Side-chain changes in a minibinder designed against aegerolysin Aa-Pri1

The starting design is a helical minibinder of 67 residues, modelled against the aegerolysin Aa-Pri1 from Hypocreales, where it lies across the N-terminus, nearby loops and several strands. All structures and outcomes described here come from computation, and none reflects a measurement of binding.

Target sequence: MAYAQWIILAIYNGLADGSITIKNVNLKLGKFFGESSMDYEMSADRINRKTIVTNETRYVRACGRAHSPSGTEGSLELYQADVKICKIYWSCPWGSKSNEFRIEDHDPTTSQYWVNCGPYSRESGAIGVVTLAIKPAWRYST

Starting design: MTILEAIERMLADPNLLPKERRMLENLRDVAREEPGDFPPPVARLAAAGDRDAFLLPFLGDDDDEEQ

The two are predicted to dock like this:
Amino acid sequence: MAYAQWIILAIYNGLADGSITIKNVNLKLGKFFGESSMDYEMSADRINRKTIVTNETRYVRACGRAHSPSGTEGSLELYQADVKICKIYWSCPWGSKSNEFRIEDHDPTTSQYWVNCGPYSRESGAIGVVTLAIKPAWRYST
Amino acid sequence: MTILEAIERMLADPNLLPKERRMLENLRDVAREEPGDFPPPVARLAAAGDRDAFLLPFLGDDDDEEQ
Repeated sequence: MAYAQWIILAIYNGLADGSITIKNVNLKLGKFFGESSMDYEMSADRINRKTIVTNETRYVRACGRAHSPSGTEGSLELYQADVKICKIYWSCPWGSKSNEFRIEDHDPTTSQYWVNCGPYSRESGAIGVVTLAIKPAWRYST
Repeated sequence: MTILEAIERMLADPNLLPKERRMLENLRDVAREEPGDFPPPVARLAAAGDRDAFLLPFLGDDDDEEQ
């Protein structure tokens, strides 16, 4: 079974103290998958339970569904305790359409967090592996 | 080397773990249908023969024990 529309978020916690948690997962199209196979769906509730401790990288993986040409589209939010770090949005549409990936709800000039996004594909096909690093914003701290 | 050729070379390893084989079979199907669906950074890892780096995002710490 071919899942040509996919994204993997590789989320690295570079904060010295405090875990990053995932909240408010909203998957509009497609499914999450885990290490077992792209064929098996992982629930949004399991994604919402992920915790990324200091110096850890954790993965969120999504793709299209079998027999339903829809691609994958969704969002999630990253938190440290009750403080919102950012919102992540992706769209990997079926067909010859452009991909989207956005970091939202994060102002790099004012936030206490530095959020860095590695390269990804904006053309048709899979978005790919997007490395997302979260670190303290040195300019912001005292 | 194409992404499909690289994946098929990885699948020839008799010592693959079952989860590695299953994921590579999924990715082989993707490569067969749409070979250009592997963004260049991902395709380069496969072409370099670095199976562990290529598979890491697909098989990385998917930890169910936090439940």

Binder helix 2 runs along the target loop from E35 to D39, using M23 and N26, and reaches the target's N-terminal residues with V30. In the following binder loop, D37 rests on target A4 and P39 on target S121, A126 and G128. Helix 4 sets P57 and F58 against the target strands carrying W6, I8 and R61, and an acidic tail continues past target R58. Each design adds a mutation to the incumbent, the best design up to that point.

D37S, in the binder loop after helix 2, is predicted to be advantageous. Aspartate only rests against target A4, whereas serine also hydrogen bonds to the A4 backbone and uses its own backbone to bond with target W6. A small, neutral hydroxyl probably suits this uncharged patch better than a carboxylate. This design becomes the incumbent.

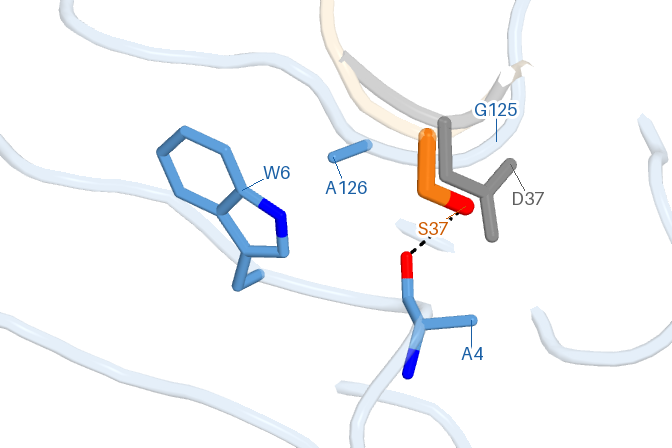
D37S with target A4, W6, G125 and A126, showing the old side chain in gray, the new one in orange and target residues in blue. Dashes in these pictures mark polar contacts in a single prediction; the text follows the consensus of the predictions, so the two can differ.

D29E, in helix 2, is predicted to be tolerated. The longer acid gives up most of the packing on target A2, which suggests that this contact matters little. Like any mutation that brings no gain, it is not carried forward.

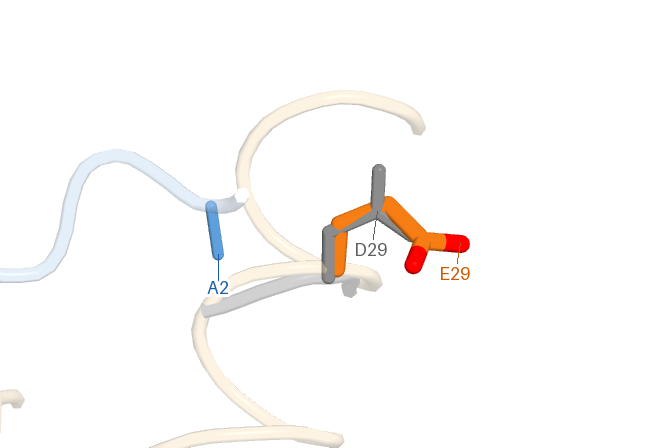
D29E beside target A2.

In helix 4, L59Y is predicted to be damaging. Leucine packs against target E35, while tyrosine only grazes E35 and R61. Binder P57 gains contact with target Y59, but binder R22 loses its hydrogen bond to the backbone of target S36. The bulky ring may fit poorly and shift the binder. Leucine stays.

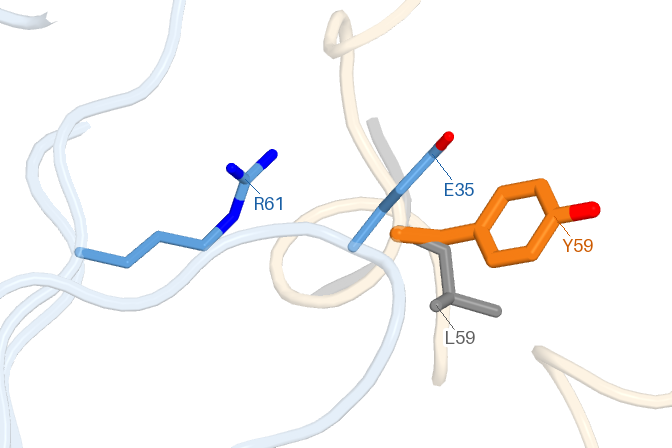
L59Y with target E35 and R61.

L59I, at the same site, is predicted to be tolerated. Isoleucine also makes only slight contact with target E35 and R61, so reduced E35 packing alone is unlikely to explain the tyrosine result. Size or shape is the more plausible difference. The incumbent is unchanged.

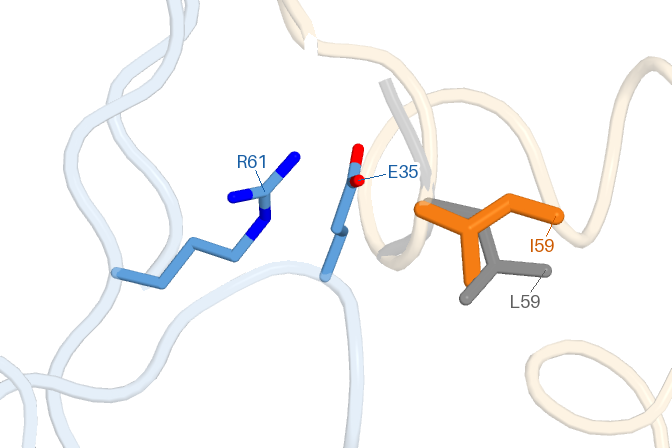
L59I with target E35 and R61.

The tail mutation D62Y is predicted to be neutral. Aspartate and tyrosine both merely brush target E35, so the ring finds little to pack against, and it is not adopted.

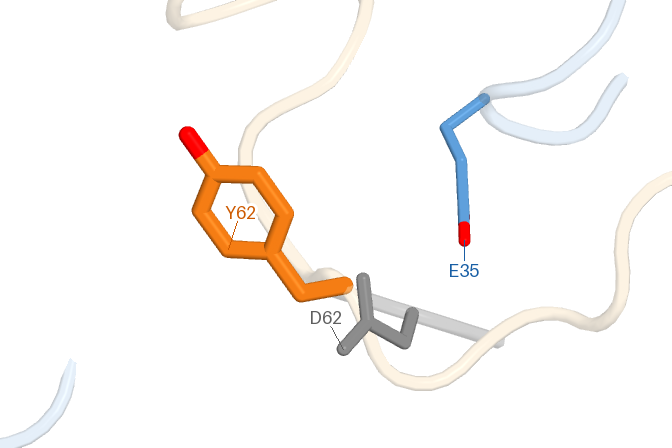
D62Y near target E35.

R22N, in helix 2, is predicted to be tolerated. Arginine hydrogen bonds to the backbone of target S36, which the shorter asparagine hardly reaches. That bond appears dispensable on its own, though the incumbent keeps arginine.

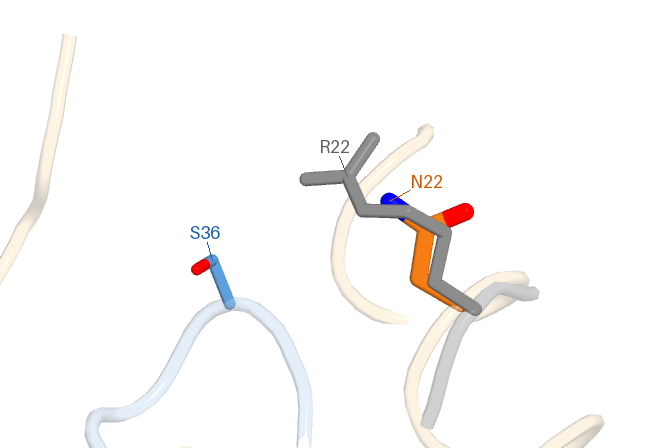
R22N beside target S36.

For the neighbouring mutation M23S, the predicted effect is severely damaging. Methionine lies across target E35, S37 and M38. Serine instead sits against target S36 with a hydrogen bond between backbones, while binder N26 loses its bonds to target S37 and D39, and binder R22 its bond to S36. The long nonpolar side chain probably both covers this loop and keeps its neighbours aligned with it. Methionine is retained.

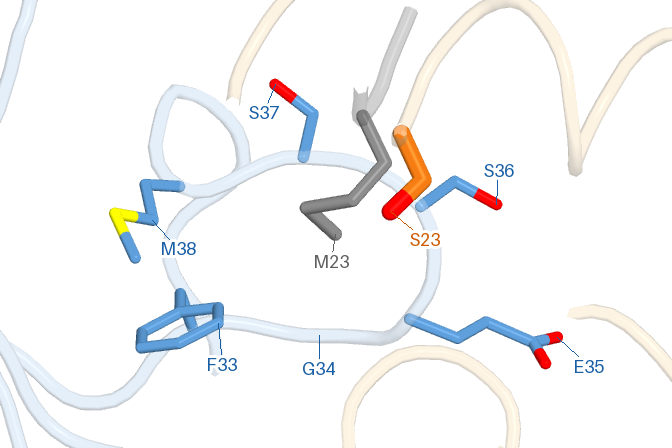
M23S with the target loop from F33 to M38.

K19E, a charge reversal earlier in helix 2, is predicted to be tolerated. The salt bridge to target E35 disappears, and glutamate only skims target S36. Ion pairs at the rim of an interface often contribute little because water competes for them, which may be the case here. The incumbent stands.

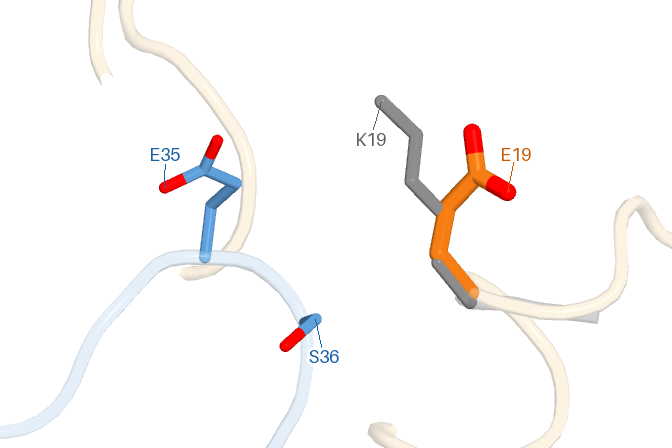
K19E with target E35 and S36.

N26V, in helix 2, is predicted to be damaging. The asparagine amide hydrogen bonds to target S37, D39 and the backbone of M38. Valine packs against target Y3 and M38, but its side chain cannot form these bonds, and added packing elsewhere apparently fails to compensate. The mutation is dropped.

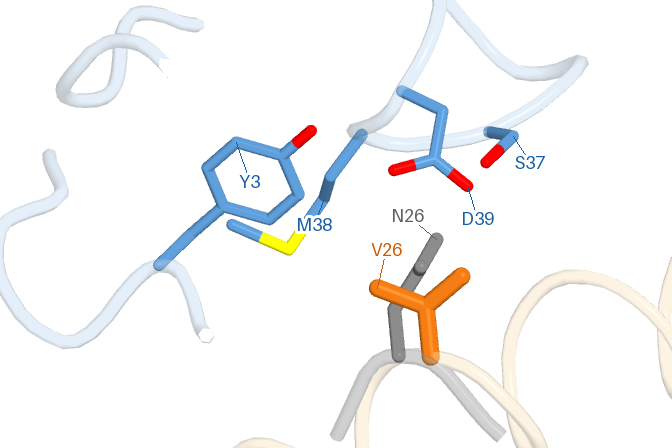
N26V with target Y3, S37, M38 and D39.

Near the binder's C-terminus, E66Y is predicted to be tolerated. A glancing contact with target R46 becomes a hydrogen bond from the binder backbone. A bond in a presumably mobile tail may be worth little, and glutamate remains.

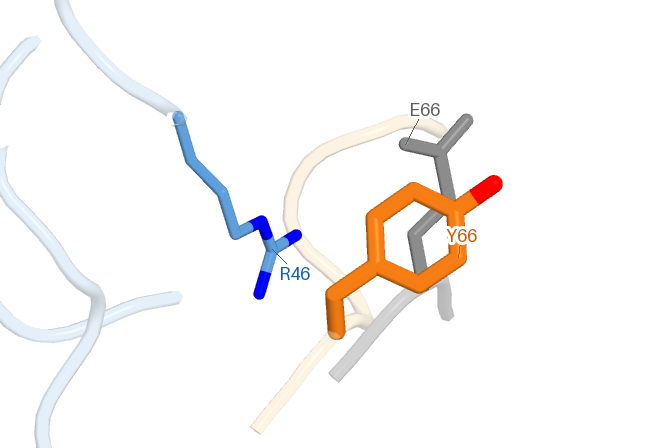
E66Y beside target R46.

E65N, also in the tail, is predicted to be neutral. It removes a negative charge close to target E35, but asparagine makes no consistent contact with the target. Any repulsion relieved seems minor, and the incumbent is kept.

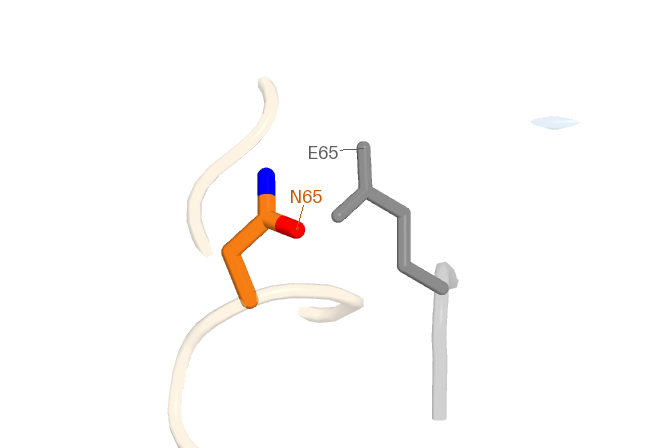
E65N, with the old binder laid onto the new pose and no target residue near enough to draw.

At binder position 37, S37E is predicted to be strongly damaging. Serine's hydrogen bonds with target A4 and W6 are lost. Glutamate still touches A4, and reaches target G125 and the backbone of A126, yet these new contacts do not offset the change. Since aspartate also fares worse than serine, the site probably disfavors negative charge, extra bulk or both. Serine stays.

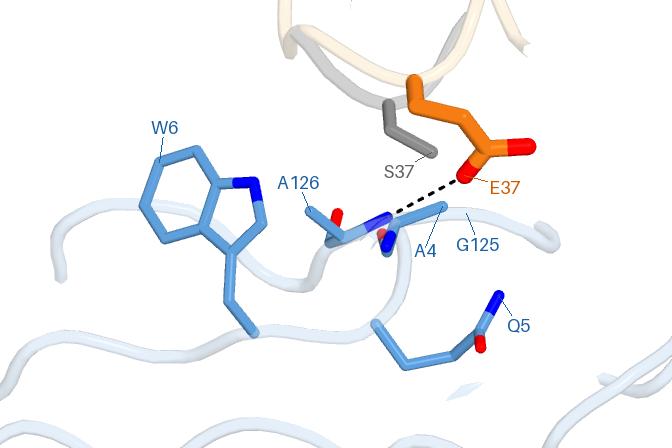
Binder S37E with target A4, Q5, W6, G125 and A126.

E33L, at the end of helix 2, is predicted to be tolerated. Leucine rests on target A2 as glutamate does. Nearby, binder D29 gains contact with target M1, binder V30 moves from target A4 to A2, and binder M23 loses target M38. These shifts bring no net benefit, and the mutation is set aside.

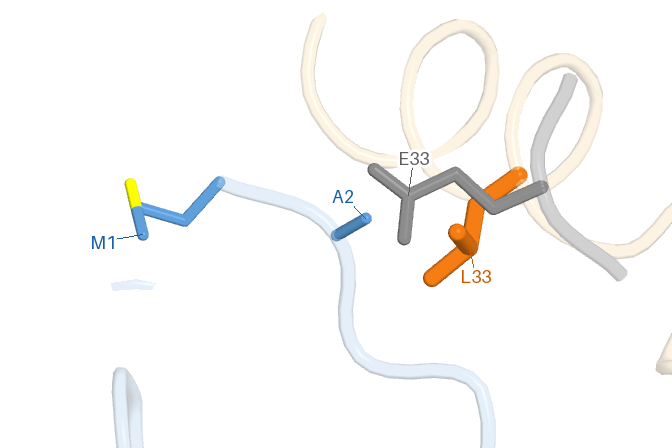
E33L with target M1 and A2.

E33D is likewise predicted to be tolerated. The shorter acid keeps the contact with target A2, so neither charge nor length seems critical among the residues tried here. The incumbent retains glutamate.

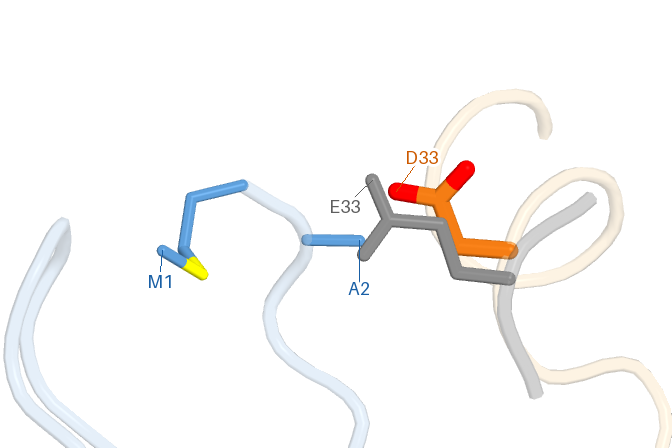
E33D with target M1 and A2.

M23Q, in helix 2, is predicted to be severely damaging. Glutamine is about as long as methionine, yet packing on target E35, S37 and M38 gives way to faint contacts along the loop. Together with the serine result, this suggests that reach is not enough and that the position needs nonpolar character. Methionine remains.

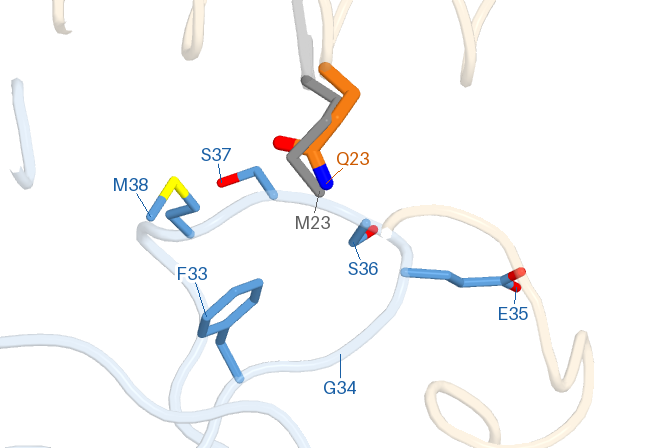
M23Q with the target loop from F33 to M38.

In helix 4, F58N is predicted to be highly damaging. Phenylalanine packs against target W6 and I8, and its backbone hydrogen bonds to target R61. The variant cannot be placed on the target reliably, so its contacts are unknown. A small polar amide presumably cannot replace an aromatic ring on this hydrophobic patch, and the design is discarded.

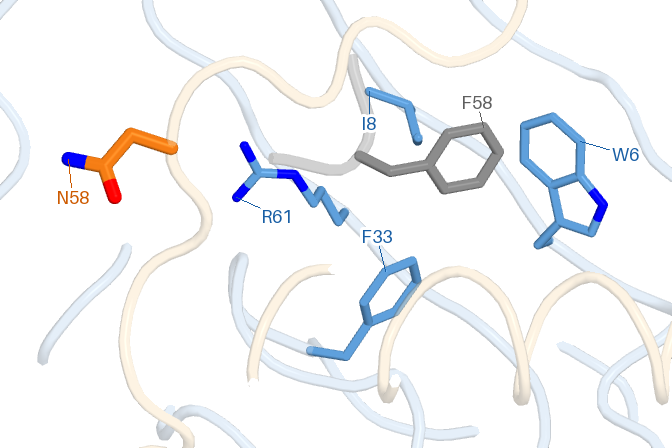
F58N laid onto the earlier design's pose, with target W6, I8, F33 and R61.

V30I, in helix 2, is predicted to be advantageous. Valine contacts target Y3 and A4, and isoleucine, larger by one carbon, extends this to A2 and M38. Contact with A2 also appears in designs that bring no gain, so better filling of the space toward M38 is the likelier reason. Binder S37 meanwhile trades its contacts with target A4 and W6 for a backbone hydrogen bond with target A126, where binder P39 also packs, and this shift may contribute. The design, carrying D37S and V30I, becomes the incumbent.

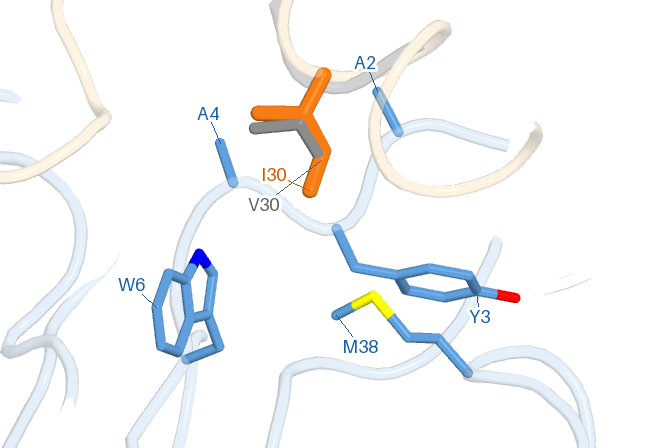
V30I with target A2, Y3, A4, W6 and M38.

Against this incumbent, N26Q is predicted to be damaging. Glutamine preserves the hydrogen bonds to target S37, D39 and the M38 backbone, and binder S37 returns to target A4 and W6. However, binder M23 loses its packing on target F33 and E35, and binder D29 leaves target A2. The longer amide may reach the same partners only by displacing the helix. Asparagine is kept.

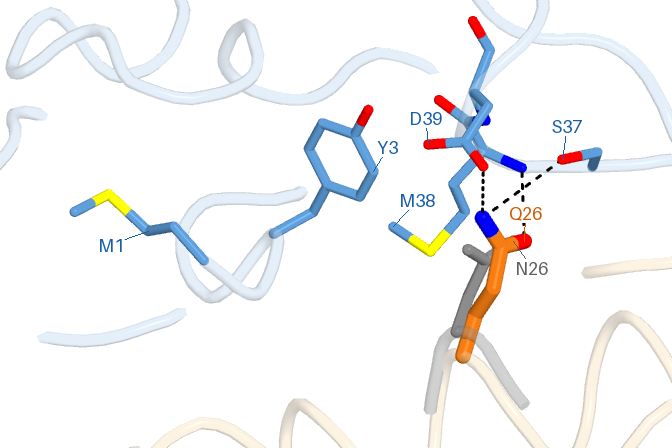
N26Q with target M1, Y3, S37, M38 and D39.

K19H, in helix 2, is predicted to be tolerated. Lysine in this incumbent only grazes target E35 and S36, while histidine settles against S36. Gains elsewhere, including a bond from binder G60 to target R61, come with losses, including the salt bridge from binder D63 to target R58. The incumbent is unchanged.

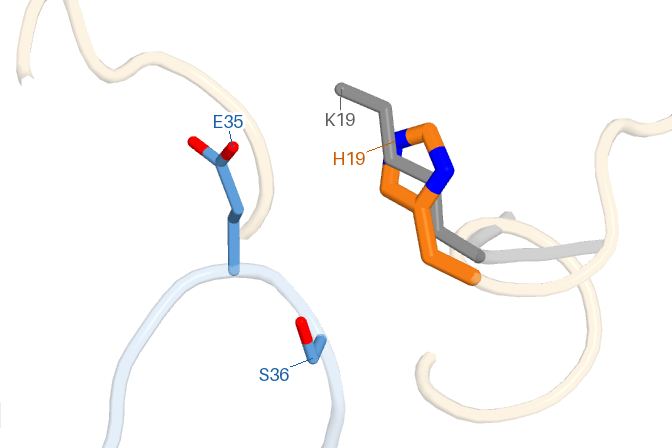
K19H with target E35 and S36.

The best design overall carries D37S and V30I. It is predicted to be far better than the starting design, and its interface is modelled with confidence.

Final design: MTILEAIERMLADPNLLPKERRMLENLRDIAREEPGSFPPPVARLAAAGDRDAFLLPFLGDDDDEEQ

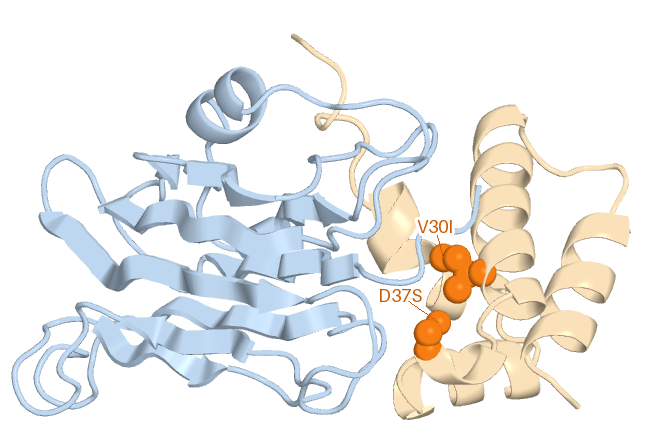
The final complex, with the target in pale blue, the binder in pale orange and the side chains changed by D37S and V30I as orange spheres.

The predictions favor a binder that covers this target's nonpolar patches and places closely fitted polar groups beside them. Binder position 58 favors an aromatic ring over target W6 and I8, although only asparagine was compared with it. Position 23 favors a long nonpolar side chain across target F33, E35, S37 and M38, and position 30 favors isoleucine between the target's N-terminus and M38. Position 26 favors asparagine, for both its length and its hydrogen bonds to target S37, M38 and D39, and binder position 37 favors a small, neutral serine. Binder positions 19, 22, 29, 33, 62, 65 and 66 accept the mutations tried without benefit. The changes to avoid in the binder are polar residues at 23 or 58, valine or glutamine at 26, an acid at 37 and a bulky tyrosine at 59.